# Binder edits against a bacterial 4-carboxymuconolactone decarboxylase

Target sequence: MDEAERKRRTKETAKMLFSSLKGGIGFELWKKFDADLAKELSMFYTGVLYSREVIPQKTRELCAVASLTVLERKNELKAHIHAAMNVGATRAEVAEVIFQQATYGGMPVTVEGLQALRDVLVERGEWEE

Starting binder: MDIDERMARVARSPEGRELLRRLIDADPESGIEQEKEDARALLDAADAGTLGQDKPPGFHYFLISFFADWDMDAEAREVAARIKELVER

Computed backbone of the complex, before any changes:
Amino acid sequence: MDEAERKRRTKETAKMLFSSLKGGIGFELWKKFDADLAKELSMFYTGVLYSREVIPQKTRELCAVASLTVLERKNELKAHIHAAMNVGATRAEVAEVIFQQATYGGMPVTVEGLQALRDVLVERGEWEE
Amino acid sequence: MDIDERMARVARSPEGRELLRRLIDADPESGIEQEKEDARALLDAADAGTLGQDKPPGFHYFLISFFADWDMDAEAREVAARIKELVER
């Protein structure tokens, strides 16, 4: 894959996954410290890794949700819950993935994951009290 | 003022609209068609009174500003930098 194609895929995939975020993704912060490195990293992660088609993007994002729930990376988890929903995951499907992490990360990890889902739903205007 | 409100203000302002138009018209040998699409979407939504109904204005700004130095020529990059200045004002 040549550089022009990597750049194109990076922009296309970012638009698909991250279009509902207010402000930037984590690579914006990297860019403030080193723009060349941020470019290379975003082209690899977003443009190469996250643009692969072996699995559907919904599947890819739900796998990310599972991992980030267990790792307790709340800001990244919220970004990927948004991304999962942008590519067709329902709130029920995201919740189901988070529920299953209780067997790997325990109840507190799972509760934090559900709180991240609730926060995303609030941000999207989809949360009912 | 959050980034969505700032970008919406810019997209409605005469100076911001001119800069977005200049970005659309810049670099005819384009690697920046996606940035041009986002600038067009901002202008169209501002004209229709529908800013934020499809995508947050801050995301359009992010797409334009984050990728500004990848494919833009010097003129387009200067336009993008001026858009950033207006957003941060």
């Amino acid at each position: 894959m040549d550089e022009a194609e990597r750049k194109r895929r990076t922009k296309e995939t970012a638009k698909m996954l991250f279009s509902s975020l207010k402000g930037g993704i984590g690579f914006e912060l990297w860019k403030k410290f080193d723009a060349d490195l941020a470019k290379e990293l975003s082209m690899f992660y977003t443009g190469v890794l996250y643009s692969r088609e072996v699995i559907p993007q919904k599947t890819r994002e739900l796998c990310a949700v599972a991992s980030l729930t267990v790792l307790e990376r709340k800001n990244e988890l919220k970004a990927h819950i948004h991304a999962a929903m942008n590519v067709g995951a329902t709130r029920a499907e995201v919740a189901e993935v988070i529920f299953q992490q209780a067997t790997y990360g325990g109840m507190p990890v799972t509760v934090e994951g559900l709180q991240a889902l609730r926060d995303v739903l609030v941000e999207r205007g989809e949360w009912e009290e | 003022m959050d980034i969505d409100e700032r970008m919406a203000r810019v997209a409605r302002s005469p100076e911001g609209r001119e800069l977005l138009r200049r970005l659309i018209d810049a670099d005819p040998e384009s690697g920046i068609e996606q940035e041009k699409e986002d600038a067009r979407a901002l202008l169209d939504a501002a004209d229709a009174g529908t800013l934020g109904q499809d995508k947050p204005p801050g995301f359009h700004y992010f797409l334009i500003s984050f990728f500004a130095d990848w494919d833009m020529d010097a003129e387009a990059r200067e336009v993008a930098a001026r858009i950033k200045e207006l957003v941060e004002r």

## The site

The 89-residue binder meets a helical surface of the decarboxylase. The target offers positive charges from Lys7, Lys11, Lys15 and Lys31, nonpolar surface from Phe18, Phe27 and Met43, and a loop running from Ser19 to Gly24. The binder presents acidic side chains from helix 3 and aromatic ones from helix 4 and the following loop.

All structures, and all verdicts on whether binding rises, falls or holds, are computed rather than measured. Each mutant is built from the incumbent, the best design so far, and compared with it.

## Around target Lys11 and Lys31

E35K/P56A alters binder Glu35, which forms a salt bridge with target Lys11, and Pro56, which rests on target Ser20. The mutant is expected to be a weaker binder. It has no reliably modelled position on the target. Repulsion between the lysines is a plausible cause, though losing the rigid proline may also matter.

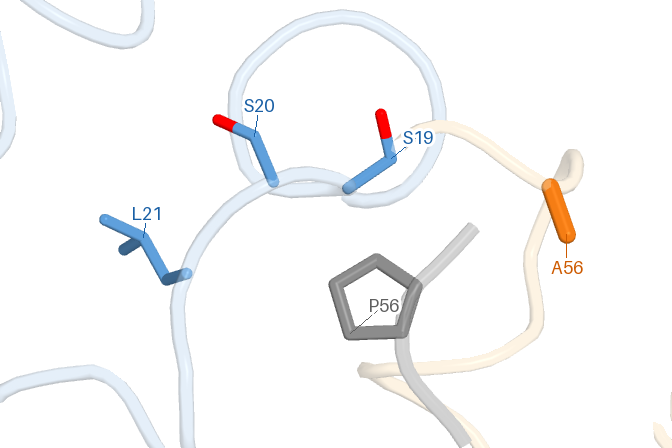
P56A overlaid on the incumbent's pose near target Ser19, Ser20 and Leu21, with the old side chain gray, the new one orange and target residues blue. The close-ups each come from a single predicted structure, whose polar contacts are dashed; only those that persist from model to model count as bonds in the text.

A48D/L63M changes Ala48 in helix 3, which has no consistent target contact, and Leu63 in helix 4, which grazes target Lys11. The pair is predicted to strengthen binding greatly, and the mutant becomes the incumbent. Met63 lies against Lys11, while Asp48 remains out of contact. Flexible methionine may fit the lysine's hydrocarbon stem better than branched leucine, but neither edit is tested alone.

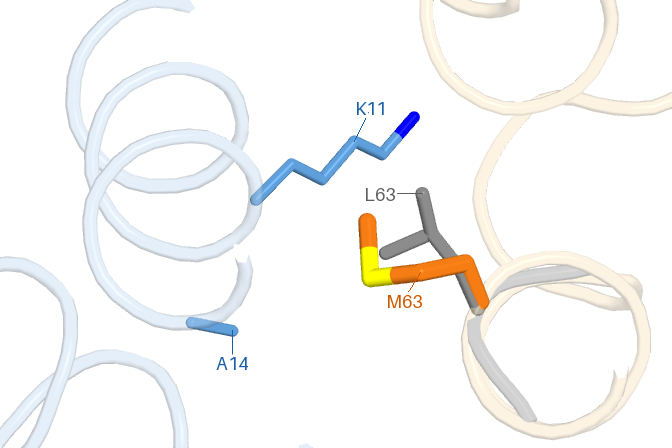
L63M beside target Lys11 and Ala14.

E37F/D69V replaces the binder acids paired with target Lys15 and Lys31, respectively. It comes out far behind in the prediction. No dependable pose emerges, probably because nonpolar side chains cannot compensate the lysines' charges.

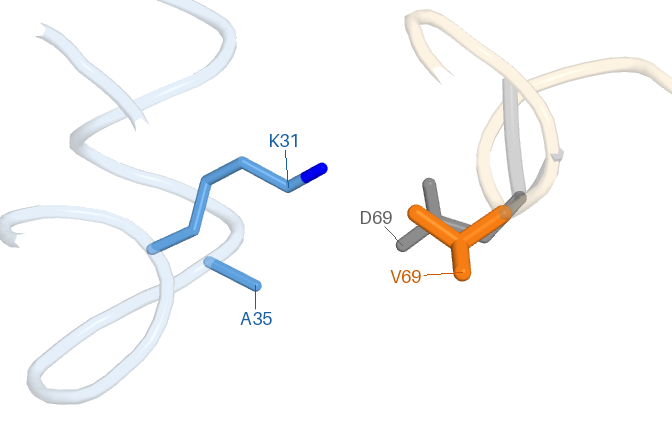
D69V near target Lys31 and Ala35.

I32Y enlarges a binder loop residue that just brushes target Lys11. The mutant scores far below the incumbent. Tyr32 finds no lasting contact, the binder shifts, and its Gln34 and Glu35 stop packing against Lys11. The ring may be too bulky for this loop.

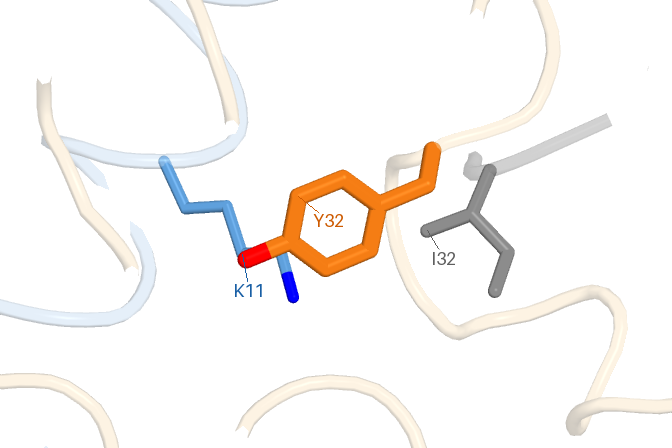
I32Y near target Lys11, with the old binder overlaid on the new pose.

## The Phe27 patch and the polar rim

F66Y adds a hydroxyl to binder Phe66, which lies against target Phe27, Glu28, Lys31 and Ser42. The edit is predicted to weaken binding sharply. Tyr66 keeps those contacts and hydrogen-bonds to target Ser42 and the Ala38 backbone, but the binder moves and helix 3 loses packing on Lys11. Accommodating the hydroxyl seems to cost more than its bonds return.

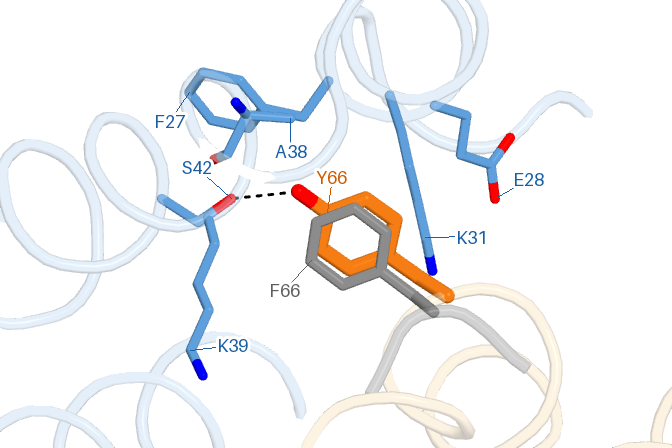
F66Y among target Phe27, Glu28, Lys31, Ala38 and Ser42.

D4Q/E35Q neutralizes binder Asp4 and Glu35, the partners of target Lys22 and Lys11. This mutant is expected to be a much weaker binder. Its placement is uncertain, suggesting that an amide cannot stand in for the charge at one or both positions.

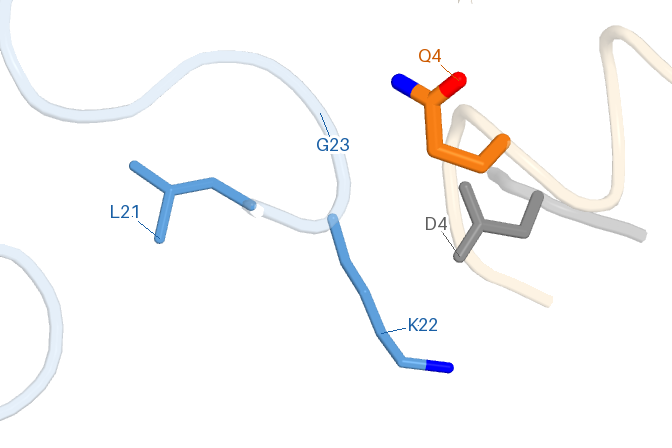
D4Q overlaid on the incumbent's pose near target Leu21, Lys22 and Gly23.

I3V/E37T shortens binder Ile3, which touches target Lys22, and Glu37, which pairs with target Lys15. Predicted binding is essentially unchanged, and the incumbent stays. Val3 falls out of contact and Thr37 only skims Lys15. The Glu37 salt bridge thus looks dispensable, perhaps because binder Asp38 also serves Lys15. That casts suspicion on D69V in the earlier pair, although the bulk of Phe37 could also be responsible.

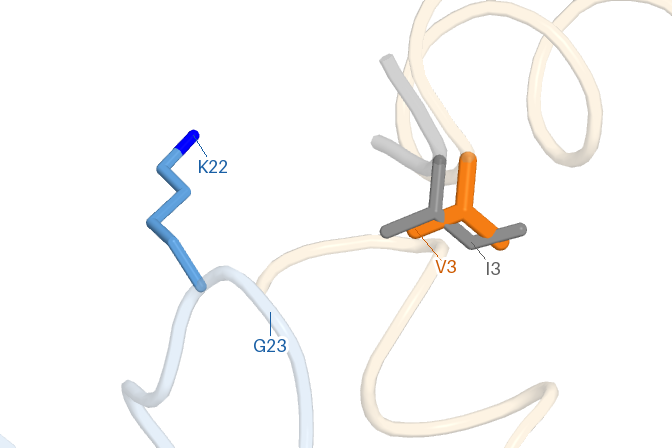
I3V near target Lys22 and Gly23.

Q34R/K55E alters binder Gln34, which sits against target Lys11, and Lys55, which leans on target Ser19. The mutant falls far behind in the prediction. It cannot be placed with confidence. A long, positive arginine near target Lys11 and Lys15 is a likely liability, though Glu55 may share the blame.

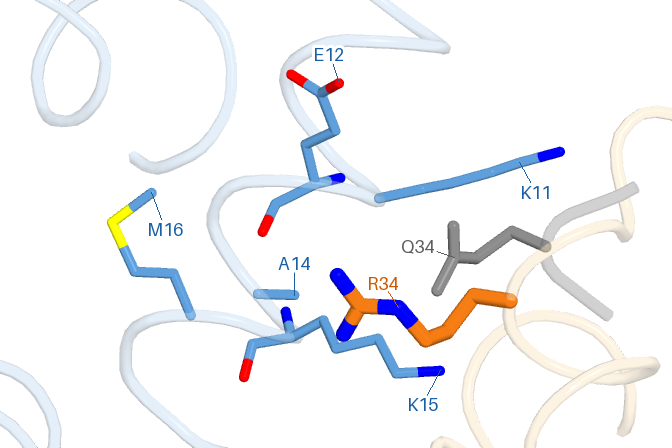
Q34R overlaid on the incumbent's pose near target Lys11, Glu12 and Lys15.

## The Ser19 region and the binder's loops

E35W/F59Q replaces binder Glu35, the partner of target Lys11, and Phe59, which covers target Lys15, Phe18 and Ser19. It scores far below the incumbent. Trp35 makes no stable contact, while Gln59 moves to target Ser20 and Lys22 and hydrogen-bonds to the Ser20 backbone. That bond probably cannot repay the lost salt bridge and aromatic packing.

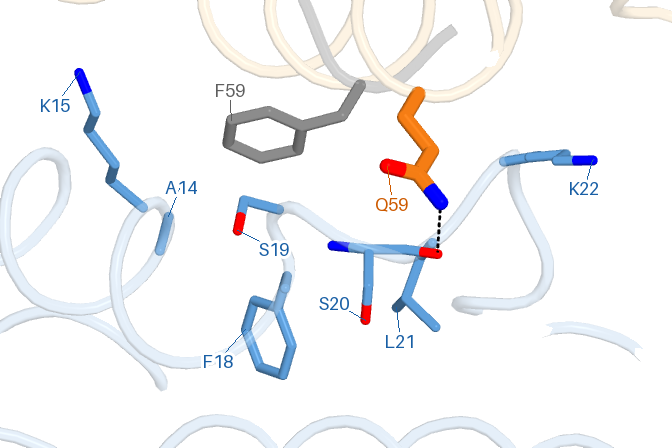
F59Q near target Lys15, Phe18, Ser19, Ser20 and Lys22.

S30D changes a binder loop serine with no regular target contact. The edit is predicted to weaken binding greatly, despite adding negative charge against a lysine-rich site. No trustworthy pose results, and the contacts offer no explanation. The serine may help shape its loop.

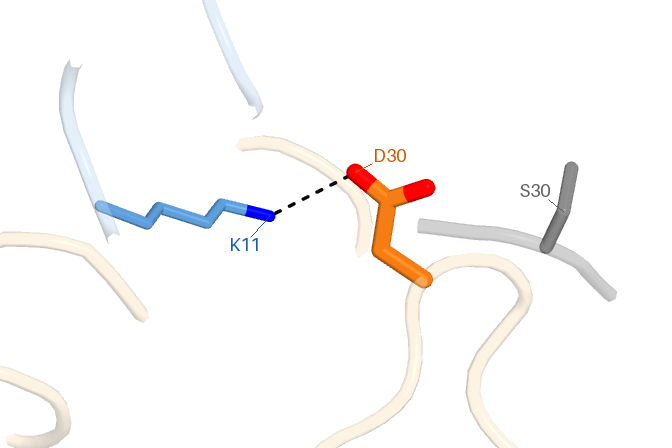
S30D near target Lys11.

D54E/K55S edits binder Asp54, which makes no sustained target contact, and Lys55, which rests on target Ser19. The mutant comes out ahead in the prediction and becomes the incumbent. Ser55 hydrogen-bonds to the Ser19 backbone, binder Pro56 gains contact with target Leu21, and Glu54 stays uninvolved. Removing a positive charge that lay near target Lys15 in the starting design may also help, though the two edits cannot be separated.

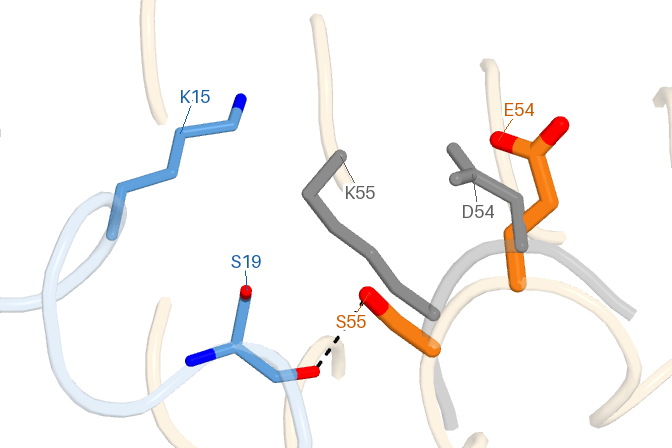
K55S and D54E, shown with target Lys15 and Ser19.

F66Y is now made in this incumbent, where binder Phe66 still touches target Phe27, Glu28, Lys31 and Ser42. Again the mutant is expected to be a much weaker binder. This time no convincing pose appears, reinforcing the inference that the patch accommodates a hydroxyl poorly.

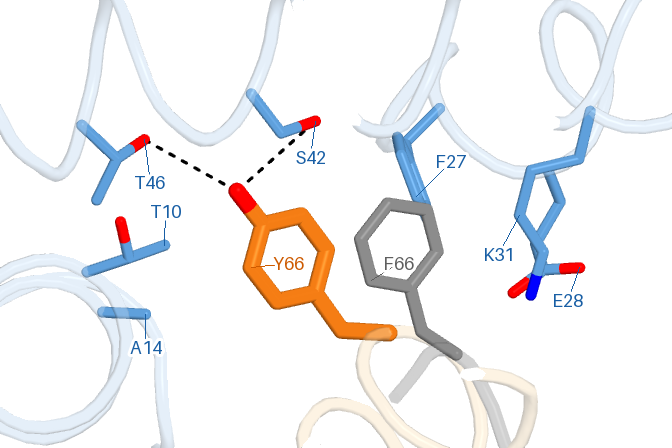
F66Y near target Phe27, Glu28, Lys31 and Ser42.

G31Y puts a ring on binder Gly31, whose backbone hydrogen-bonds to target Lys11. The result scores far below the incumbent. The binding position is unresolved. Glycine probably permits a backbone shape or close approach that tyrosine cannot.

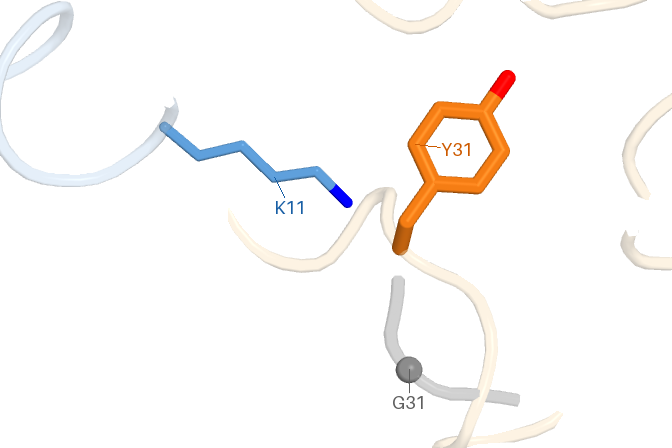
G31Y overlaid on the incumbent's pose beside target Lys11.

## Helices 3 and 4 across target Lys15

F59L/F66V swaps binder Phe59, on target Lys15, Phe18 and Ser19, and Phe66, on the Phe27 patch, for aliphatic residues. Predicted binding is far weaker. The binder shifts, Leu59 loses regular contact, and Val66 packs only against target Phe27 and Lys31. Hydrophobicity without the rings' broad surfaces appears insufficient.

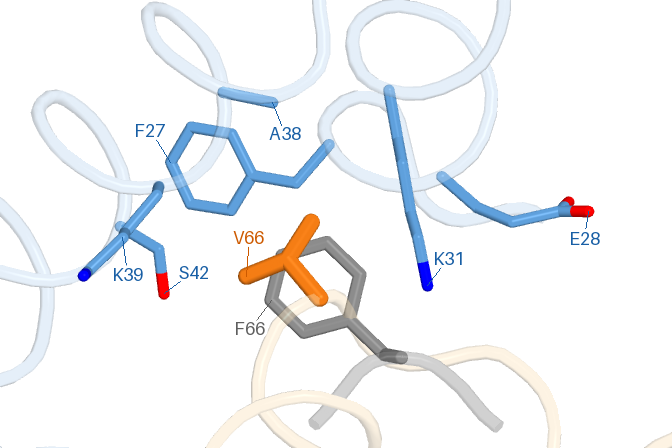
F66V near target Phe27, Glu28, Lys31 and Ser42.

F59N/D71E changes the same Phe59 together with binder Asp71, which bridges target Lys7 and Lys11. This mutant comes out behind in the prediction. Asn59 touches only Ser19, and Glu71 pairs only with Lys7. Asparagine is probably too small and polar to cover Phe18, while the longer acid may be misplaced for Lys11.

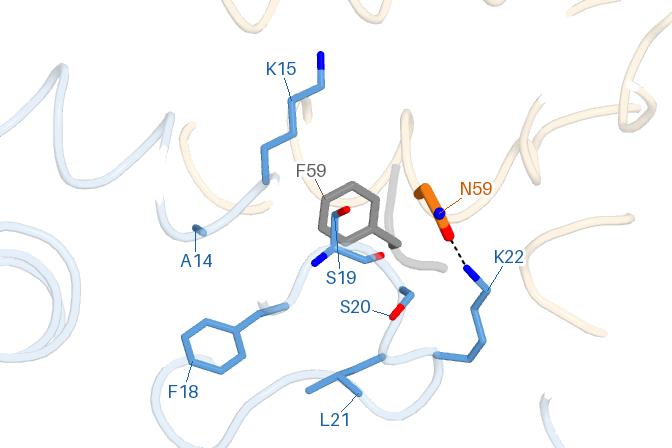
F59N near target Lys15, Phe18 and Ser19.

E35Y/F59L replaces binder Glu35, paired with target Lys11, and Phe59, again on Lys15, Phe18 and Ser19. The pair is predicted to weaken binding severely. No credible pose is found. Every mutant altering either position falls behind, suggesting that both the acid and the ring matter, although neither is edited alone.

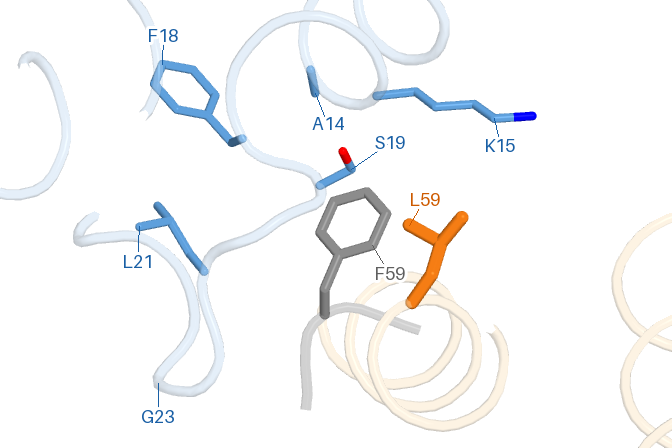
F59L near target Lys15, Phe18 and Ser19.

Q34A trims binder Gln34, which lies against target Lys11. The mutant is expected to be a stronger binder and becomes the incumbent. Ala34 keeps that contact and adds a backbone hydrogen bond to target Lys15. Binder Met63 also reaches Lys15, and Phe59 reaches target Ala14. A small residue may let the helices settle closer, consistent with the poor showing of the Arg34 mutant.

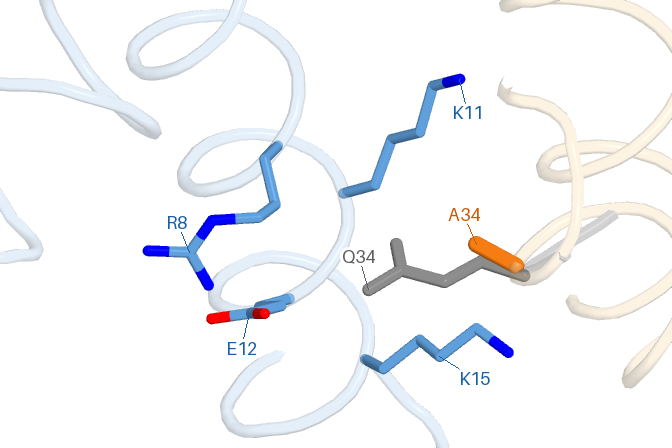
Q34A near target Arg8, Lys11, Glu12 and Lys15.

## The whole interface

The best design carries Q34A/A48D/D54E/K55S/L63M. It is predicted to bind far more strongly than the starting design, with a confidently modelled interface.

Final binder: MDIDERMARVARSPEGRELLRRLIDADPESGIEAEKEDARALLDAADDGTLGQESPPGFHYFMISFFADWDMDAEAREVAARIKELVER

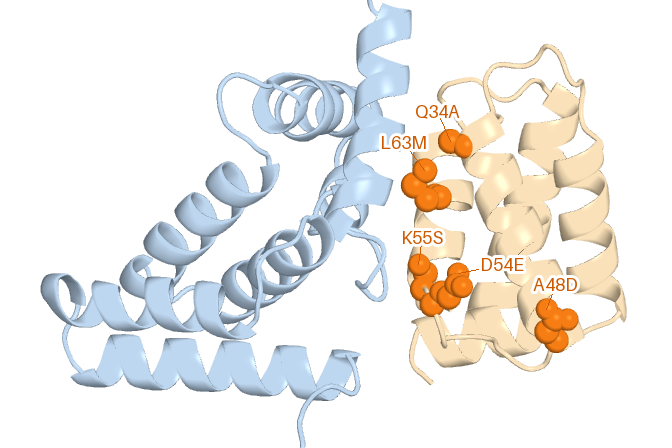
The final complex, with the target pale blue, the binder pale orange and side chains that differ from the start as orange spheres.

The predictions favor a nonpolar center ringed by acids. In the center, binder Phe59 covers target Ala14, Lys15 and Phe18, Phe66 meets target Phe27, and Met63 lies along target Lys11 and Lys15. Binder Phe62, Phe67 and Trp70 extend this packing but are untested.

On the rim, binder Glu35 and Asp71 pair with target Lys11, Asp71 also with Lys7, Asp38 with Lys15, Asp69 with Lys31, and Asp2 with Lys22. Binder Glu37 appears more tolerant. Small side chains are favored at close approaches: binder Gly31, Ala34 and, on the evidence of a paired edit, Ser55.

The predictions disfavor added positive charge facing the lysines, removal of the Glu35 acid, nonaromatic residues at binder position 59, tyrosine at 31, 32 or 66, and aspartate at 30. Extra hydrogen bonds or negative charges seem to help only where they preserve the fit of the surrounding interface.